Q: The target is a Fido domain-containing protein from Candidatus Saccharibacteria.

Target sequence: MRYIDLEEILRLHFQIIADFGGSHGVRDENRLKSVVNAPKQSVFGQDQYATTCEKAAVYMRNIIGDHPFSDGNKRTAITVSGIFLMRNGYRLTAMPKDLEDFAVRVAVEHLEIPEIAEWLEKNSQKL

Starting antibody Fv, numbered sequentially along each chain: VH: QVQLVQSGAEVKKPGSSVKVSCKASGGTFSKLAISWVRQAPGQGLEYLGEVIVLNDLTNYNKKFKGRVTITADKSTSTAYMELSSLRSEDTAVYYCARRTYKYNPSEPLEEYWGQGTMVTVSS VL: DVVMTQSPLSLPVTLGQPASISCRSSQSFLFLDTTISLNWFQQRPGQSPRRLIYKVSNRDSGVPDRFSGSGSGTDFTLKISRVEAEDVGVYYCMQYLNGLRTFGQGTKLEIK

Backbone model:
């Protein structure tokens, strides 16, 4: 499983702000560190999030819900989760607008990991 | 006005190191990413790496990782690229380039290149 | 590892005629097409590279409207509607993602 590390999330966030505007910066460093580690969590050697789409959903939910950045959290969440999926044998097939609308749903409806993972599975192609 | 001014040409012996400077003016230095690209005579563009000034994040082309060090000095608004263990194949023009965002997302992302620095490696 | 492949590598063109340069990416980032999309650069003889097109189709400031970019997925095109003498040089496509700039090989445009 090829995870997204802290430096990579920071580089992607910088690119998002460069492309769409807003304020650079980390609003909550502890939450950002938690975002990096949450998909890897295990209890007694058993992963808390077993599938690739569940792990991608953890990135998406936590970046959207915890707001680790000053701006661009939804777009950063989409980008991080999409790159994680592609790196691990999936390709997102949803159009950018559909992804943006879904990210809004995650934020507004407080979607849980199983529901986000299901959506990502339905909107991805296994390579 | 936005500018990138690079240090002057260098002649180096094999096995030594070179450090090229790239001074930025105009805009806010902490909002820049400074990239380094080289071009050997008659060849295409070859990416070395970059630094994101805000948080000193670097990323390097894996071909050069281990020989290239890219840094930024916020106090002088200057980025540096150091290439070690020089060989004759490292003879090239070395460019720095800056990118940043505009306040208004409908305006283009800024992209400016320095004038280039010729580095010649010969015995 | 992303590879950017240009075609043709050499492009002799009659003055006043159209020109077209293709660029193909080895990977598609469909969900990021509008964020990390293709850029086009021009390098005139003896000069630093200059960006012409960003985000696939947007002309940079001061770039004549005879230059246009298009494409999606993995296939992108730079078009010059009427080649002028000042257009001589080498054209590069480039993709920027995650701190990496990946250039195509370049296309040398010359007047016949």
């Amino acid at each position: 499983m090829r995870y997204i590390d802290l430096e990579e999330i920071l580089r992607l966030h910088f690119q998002i702000i460069a492309d769409f505007g807003g304020s650079h910066g980390v609003r909550d460093e502890n939450r950002l560190k938690s975002v990096v580690n949450a998909p890897k969590q295990s209890v007694f050697g058993q992963d808390q999030y077993a599938t690739t789409c569940e792990k991608a959903a953890v990135y998406m939910r936590n970046i959207i819900g915890d707001h680790p950045f000053s701006d661009g959290n939804k777009r950063t969440a989409i980008t991080v989760s999409g790159i994680f999926l592609m790196r691990n044998g999936y390709r997102l097939t949803a159009m950018p607008k559909d992804l943006e609308d879904f990210a809004v749903r995650v934020a507004v409806e407080h979607l849980e990991i199983p529901e986000i993972a299901e959506w990502l599975e339905k909107n991805s192609q296994k390579l | 006005q936005v500018q990138l001014v690079q240090s002057g040409a260098e002649v180096k012996k094999p096995g030594s190191s070179v450090k090229v400077s790239c001074k930025a003016s105009g805009g806010t230095f902490s909002k820049l990413a400074i990239s380094w690209v080289r071009q050997a005579p008659g060849q295409g563009l070859e990416y070395l790496g970059e630094v994101i000034v805000l948080n000193d994040l670097t990323n390097y082309n894996k071909k050069f990782k281990g020989r290239v060090t890219i840094t930024a000095d916020k106090s002088t608004s200057t980025a540096y690229m150091e290439l070690s263990s020089l060989r004759s194949e490292d003879t090239a023009v070395y460019y720095c380039a800056r990118r940043t965002y505009k306040y208004n997302p409908s305006e283009p992302l800024e992209e400016y290149w320095g004038q280039g620095t010729m580095v010649t490696v010969s015995s | 590892d992303v590879v950017m492949t240009q075609s043709p590598l050499s492009l002799p063109v009659t003055l006043g005629q159209p020109a077209s340069i293709s660029c193909r990416s080895s990977q598609s980032f469909l969900f990021l097409d509008t964020t990390i999309s293709l850029n086009w650069f021009q390098q005139r003889p003896g000069q630093s590279p200059r960006r012409l097109i960003y985000k696939v189709s947007n002309r940079d400031s001061g770039v004549p409207d005879r230059f246009s970019g298009s494409g999606s997925g993995t296939d992108f095109t730079l078009k010059i509607s009427r080649v002028e003498a000042e257009d001589v040089g080498v054209y590069y496509c480039m993709q920027y993602l995650n701190g990496l700039r990946t250039f195509g090989q370049g296309t040398k445009l010359e007047i016949k």

A: Every structure and outcome here is a computed prediction, not a laboratory measurement.

Q: The first step is light-chain L32Y in CDR-L1, where leucine rests against target Thr79. Would the variant bind better or worse?

A: Worse, by the prediction. The tyrosine cannot be placed reliably. Its ring may be too bulky, but no contacts confirm that.

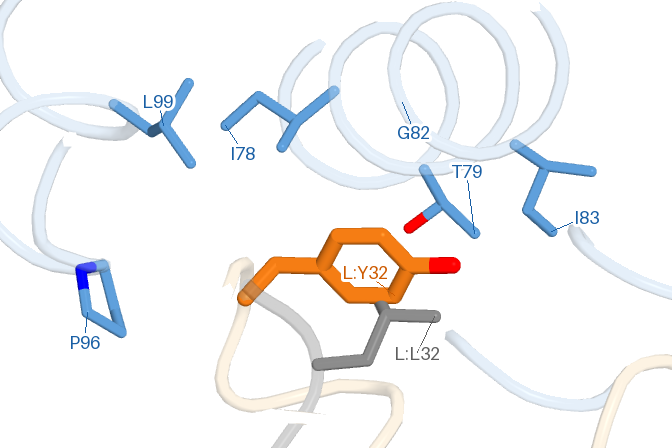
Light-chain L32Y near target Thr79, Ile83 and Pro96, with the old side chain gray, the new one orange and target residues blue. Here and below, any dashes link polar atoms that lie close in one sampled model; the text goes by what most predictions agree on, which may be fewer bonds.

Q: Heavy-chain Asn59 in CDR-H2 lies against target Arg11, and light-chain Ser28 in CDR-L1 grazes target Met86. How is binding affected by N59D with S28R?

A: Very negatively, as modelled. Neither new residue has a dependable position, so the cause is unclear. Offering target Arg11 an acidic partner is not enough in this pairing.

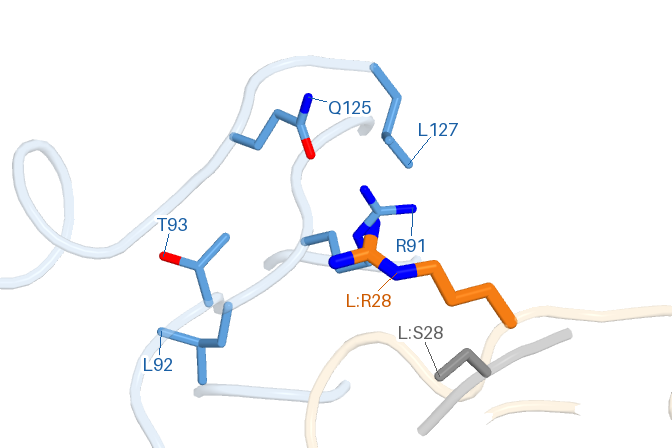
Light-chain S28R, overlaid on the earlier pose, near target Arg91, Leu92 and Thr93.

Q: Light-chain Thr34 in CDR-L1 has no lasting target contact. Is T34F worth it?

A: Probably, yes. A gain is predicted, and this becomes the working design. The ring meets target Phe20, Arg75 and Ile78, plausibly covering a largely nonpolar patch that threonine leaves unused. Heavy-chain Arg99 also gains a salt bridge to target Asp19.

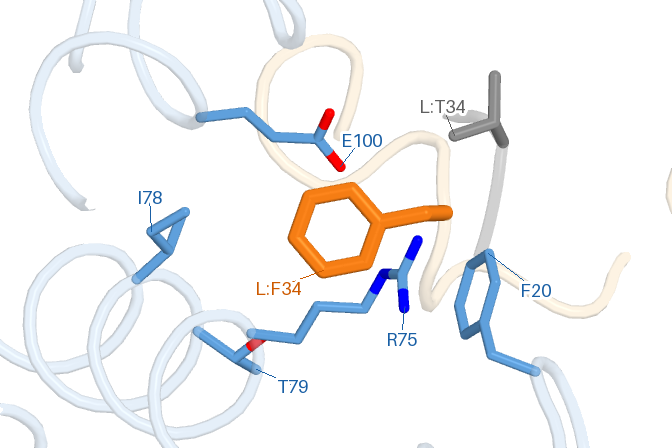
Light-chain T34F with target Phe20, Arg75 and Ile78.

Q: Heavy-chain Thr100 in CDR-H3 makes no stable contact, while light-chain Leu30 in CDR-L1 touches target Met95. Do T100S and L30I leave the target bound more firmly?

A: Yes, more firmly in the prediction, and both carry forward. The serine also stays off the target, and the isoleucine only brushes target Pro96, so contacts do not explain the gain.

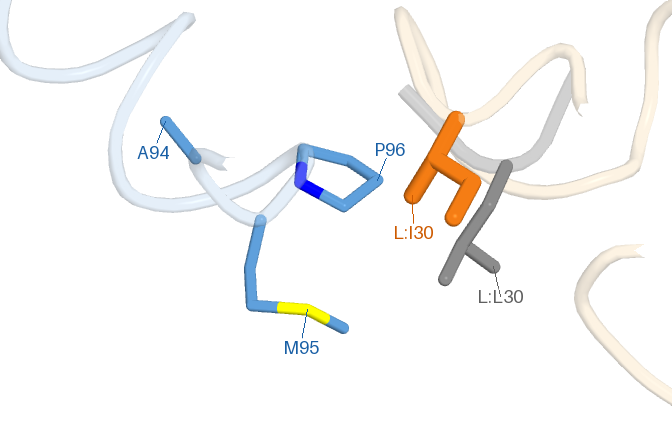
Light-chain L30I with target Ala94, Met95 and Pro96.

Q: Next, heavy-chain S100T restores the threonine, alongside K102R in the same loop. Neither current residue holds the target steadily. Better or worse than the working design?

A: Far worse, as computed. The arginine hydrogen-bonds to the backbone of target Asp19, and light-chain Thr35 gains a backbone bond to target Gln15, but heavy-chain Ile52 loses target Arg11. The threonine remains unengaged, so any harm from it is probably indirect, perhaps through loop shape.

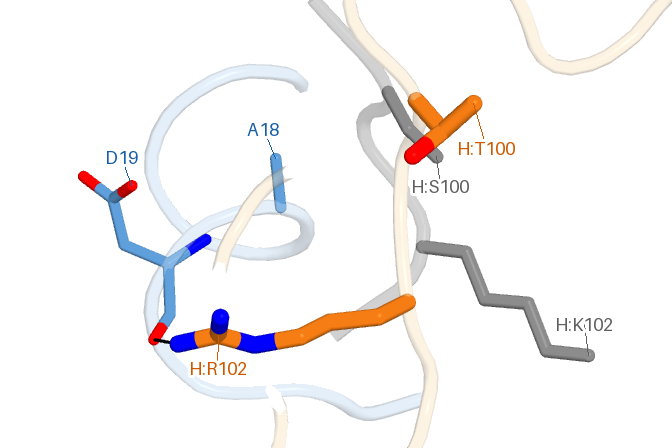
Heavy-chain K102R and S100T with target Ala18 and Asp19.

Q: How does binding respond to heavy-chain K102R with light-chain L97F instead? That CDR-L3 leucine skims target Leu12, Gln15 and Ile83.

A: Predicted binding hardly changes, and neither is kept. The arginine bonds to the target backbone at Ala18, Asp19 and Gly22, heavy-chain Tyr103 also bonds to that glycine, and the phenylalanine leans on target Ile83. Light-chain Lys55 loses target Asp19. Added contacts need not bring a net gain.

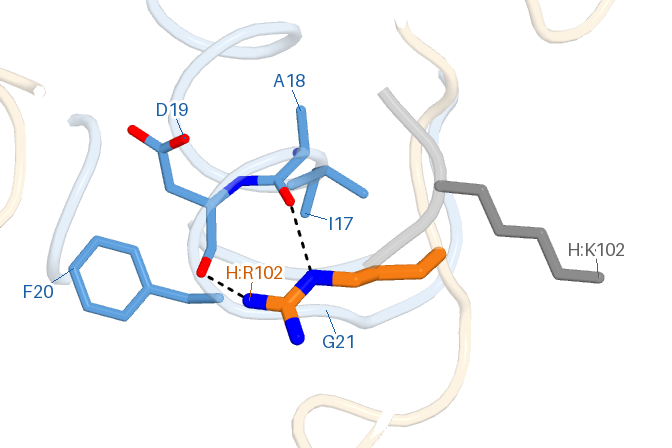
Heavy-chain K102R beside target Ile17 through Gly21.

Q: Heavy-chain Tyr101 in CDR-H3 sits against target Phe14 and Ala18. Is Y101I worth making?

A: Probably not; binding is predicted to fall sharply. The isoleucine's placement is uncertain. A short, branched side chain may be unable to replace a broad ring on this face of the target helix.

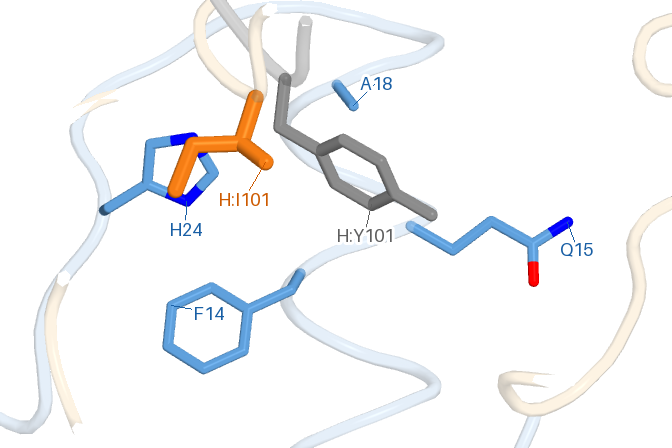
Heavy-chain Y101I with target Phe14, Ala18 and His24.

Q: Suppose heavy-chain K102R and light-chain L97F return with light-chain I30L, where isoleucine grazes target Pro96. Is the target held more firmly?

A: No, about as firmly in the model, so the working design stands. The arginine repeats its backbone bonds, the phenylalanine meets target Leu12 and Ile83, and the leucine still grazes the proline. Since restoring leucine matters little here, heavy-chain Ser100 looks the likelier source of the fourth step's gain.

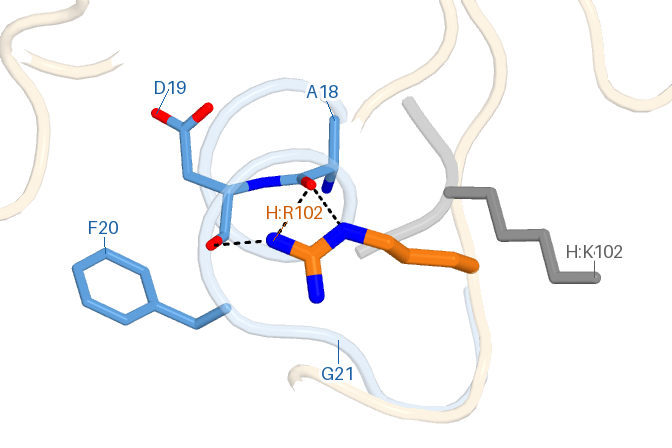
Heavy-chain K102R beside target Ala18 through Gly21.

Q: Light-chain Asp33 in CDR-L1 lies near target Glu100, another negative charge. Would D33Y bind better or worse?

A: Worse, the prediction says. Tyrosine removes the like-charge pairing and reaches target Phe20, Arg75, Ile78 and Glu100, so contacts alone do not explain the loss. It might compete with light-chain Phe34 for the same patch.

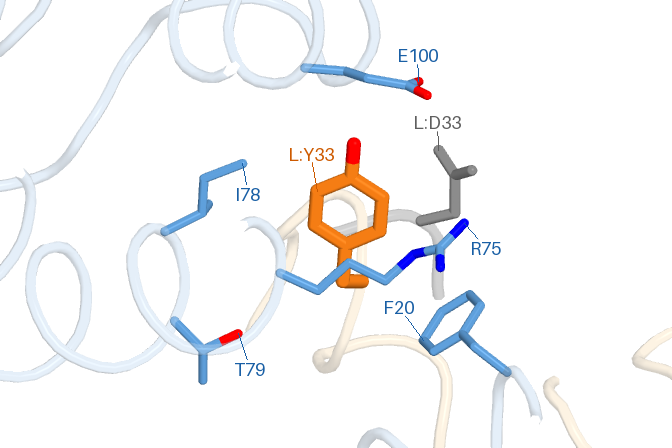
Light-chain D33Y, with the old binder overlaid on the new pose, near target Phe20, Arg75 and Glu100.

Q: Heavy-chain Lys31 in CDR-H1 brushes target Phe14, heavy-chain Leu57 in CDR-H2 contacts target Glu7 and Leu10, and light-chain Val56 in CDR-L2 has no steady partner. What do K31R, L57M and V56A do together?

A: They lower predicted binding greatly. Methionine trades target Glu7 for Phe14, while the arginine and alanine make no lasting contact. Heavy-chain Ile52 loses target Arg11, and light-chain Lys55 loses target Asp19. No single substitution can be blamed.

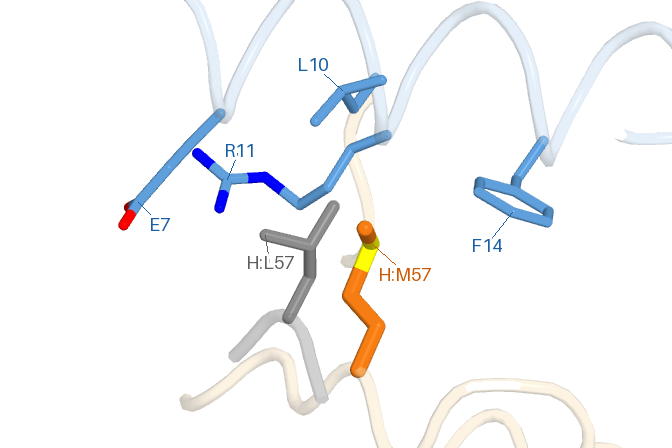
Heavy-chain L57M with target Glu7, Leu10 and Phe14.

Q: Is heavy-chain K31V worthwhile alone, replacing that lysine at the edge of target Phe14?

A: Probably not; weaker binding is expected. Valine keeps only the same glancing touch, and light-chain Lys55 again slips off target Asp19. Nothing local clearly accounts for the drop.

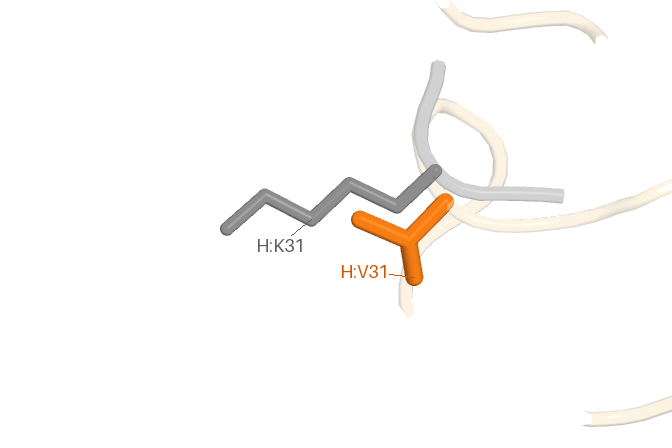
Heavy-chain K31V, with no target residue close enough to draw.

Q: Do heavy-chain L57I and light-chain T35P tighten the hold? The leucine touches target Glu7 and Leu10, and the CDR-L1 threonine now touches target Phe20.

A: No, the modelled hold loosens. Isoleucine keeps both contacts and adds target Arg11, whereas proline loses target Phe20. Proline's constraint on the backbone is a plausible cause, though it is not tested separately.

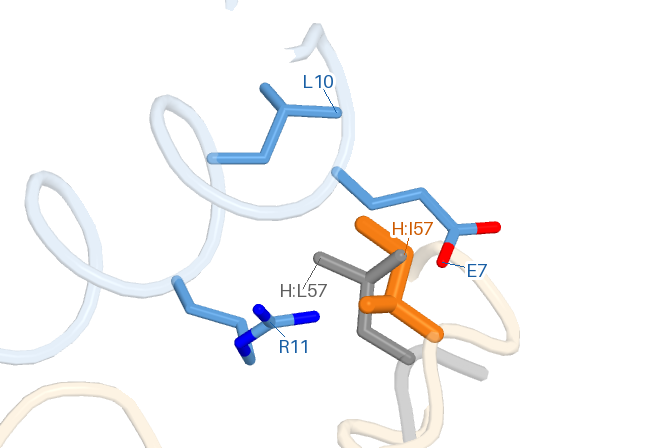
Heavy-chain L57I with target Glu7, Leu10 and Arg11.

Q: Light-chain T35W replaces that threonine, together with light-chain N98Y in CDR-L3. The asparagine hydrogen-bonds to target Glu8 and Arg11, touches Leu12 and makes a backbone bond to Gln15. Better or worse?

A: Far worse, as predicted. Tryptophan contacts target Gln15, Ile16, Phe20 and Thr79 and bonds to Asp19. Tyrosine meets target Leu12 and Ile83 but makes none of the asparagine's bonds, and light-chain Tyr96 loses its backbone bond to target Gln15. Extra packing apparently cannot replace that polar network.

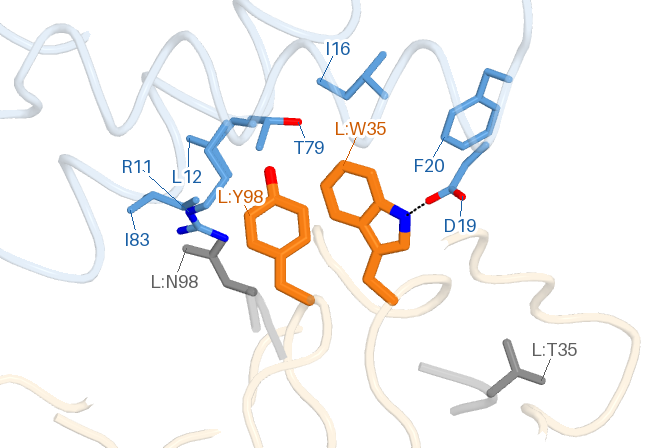
Light-chain N98Y and T35W, with the old binder overlaid on the new pose, near target Arg11, Leu12, Asp19 and Phe20.

Q: Light-chain Ile36 in CDR-L1 has no steady contact in the working design. How does I36P affect binding?

A: The computed effect is strongly negative. Proline is equally unengaged, yet the bond from light-chain Tyr96 to target Gln15 disappears. The isoleucine may support the neighbouring loops in a way proline cannot.

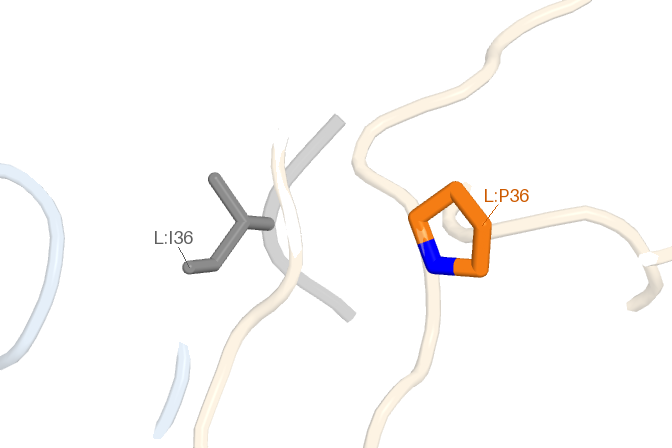
Light-chain I36P, with the old binder overlaid on the new pose and no target residue near enough to draw.

Q: What about light-chain L97P, where leucine lightly touches target Leu12, Gln15 and Ile83? Worth it?

A: Probably not; a large loss is predicted. Proline has no stable contact, and the flanking light-chain residues lose hydrogen bonds: Tyr96 to target Gln15, and Asn98 to target Glu8 and Arg11. This suggests a distorted CDR-L3, which a new bond from heavy-chain Arg99 to target Gln15 does not offset.

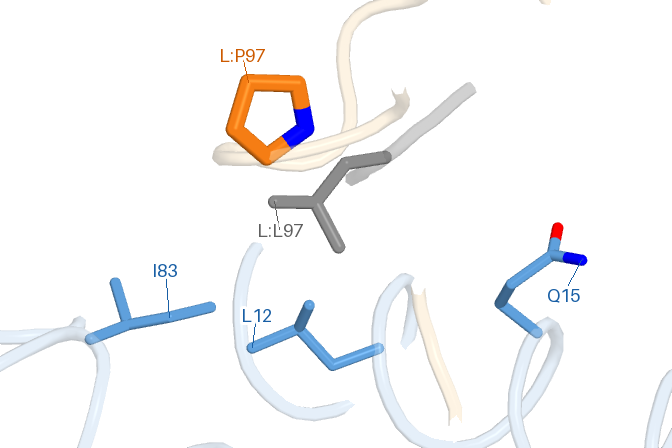
Light-chain L97P with target Leu12, Gln15 and Ile83.

Q: Is binding firmer with light-chain L97E and L32G plus heavy-chain L109I? Light-chain Leu32 now skims target Thr79 and Pro96, and heavy-chain Leu109 in CDR-H3 skims target Ala18 and Asp19.

A: No, it is predicted to be much weaker. Isoleucine settles against target Asp19, glycine only grazes target Pro96, and glutamate finds no partner. Despite some new contacts elsewhere, light-chain Tyr96 and Asn98 both lose their backbone bonds to target Gln15. A charge may suit the nonpolar patch at target Leu12 and Ile83 poorly, though the three effects cannot be separated.

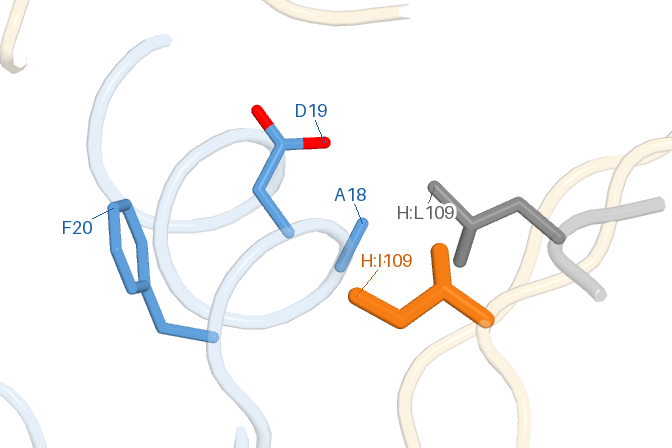
Heavy-chain L109I with target Ala18, Asp19 and Phe20.

Q: Heavy-chain Leu54 in CDR-H2 rests on target His24, heavy-chain Lys102 is unengaged, and heavy-chain Tyr103 touches target Gly21. Would L54I, K102R and Y103E bind better or worse?

A: Better, by the prediction, and all three are kept. Isoleucine retains target His24, arginine bonds to the target backbone at Ala18 and Asp19, and both arginine and glutamate bond backbone to backbone with target Gly22. Light-chain Lys55 loses target Asp19. Similar bonds appear earlier without a gain, so L54I, Y103E or the combination may make the difference.

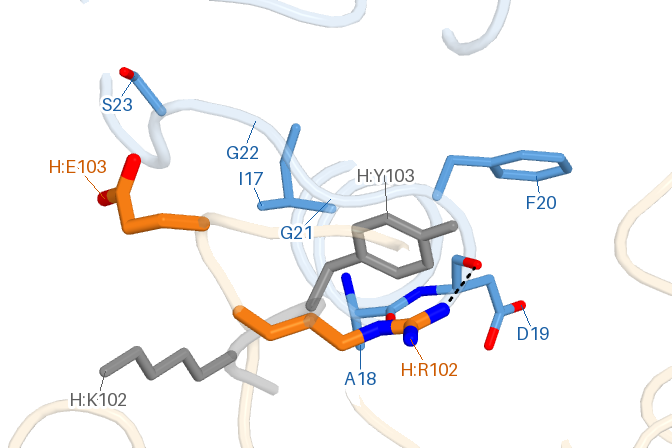
Heavy-chain K102R and Y103E with target Ala18, Asp19, Gly21 and Gly22.

Q: Which design ranks best overall?

A: The one carrying heavy-chain L54I, T100S, K102R and Y103E with light-chain L30I and T34F. It is predicted to bind far better than the start, with moderate confidence in its interface.

Its sequence: VH: QVQLVQSGAEVKKPGSSVKVSCKASGGTFSKLAISWVRQAPGQGLEYLGEVIVINDLTNYNKKFKGRVTITADKSTSTAYMELSSLRSEDTAVYYCARRSYRENPSEPLEEYWGQGTMVTVSS VL: DVVMTQSPLSLPVTLGQPASISCRSSQSFIFLDFTISLNWFQQRPGQSPRRLIYKVSNRDSGVPDRFSGSGSGTDFTLKISRVEAEDVGVYYCMQYLNGLRTFGQGTKLEIK

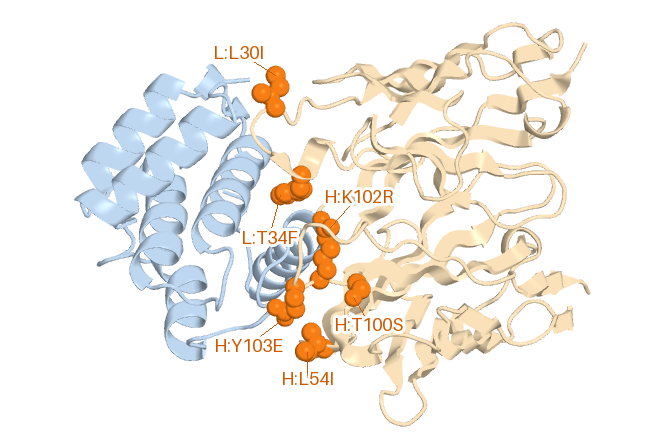
The final complex, with the target pale blue, the binder pale orange and side chains that differ from the start as orange spheres.

Q: What does this target want from a binder?

A: The predictions favor nonpolar packing around a preserved polar network. Aromatic rings suit heavy-chain 101 against target Phe14 and Ala18, and light-chain 29 and 31 around target Met86. Phenylalanine is also favored at light-chain 34, although its contacts near target Phe20 are not among the final design's main ones. Aliphatic residues at heavy-chain 52, 54 and 57 cover target Leu10, Arg11, Phe14 and His24.

On the polar side, the models favor light-chain Asn98 bonding to target Glu8 and Arg11, CDR-L3 backbone bonds to target Gln15, and heavy-chain Arg99 pairing with target Asp19. In CDR-H3, serine seems preferable at heavy-chain 100, while heavy-chain Arg102 and Glu103 follow the target backbone near Gly22.

They disfavor variants with proline at light-chain 35, 36 or 97, tyrosine at light-chain 32 or 33, valine at heavy-chain 31 or isoleucine at heavy-chain 101. Every variant that loses the bond from light-chain Tyr96 to target Gln15 is predicted to bind far worse, whatever contacts it adds.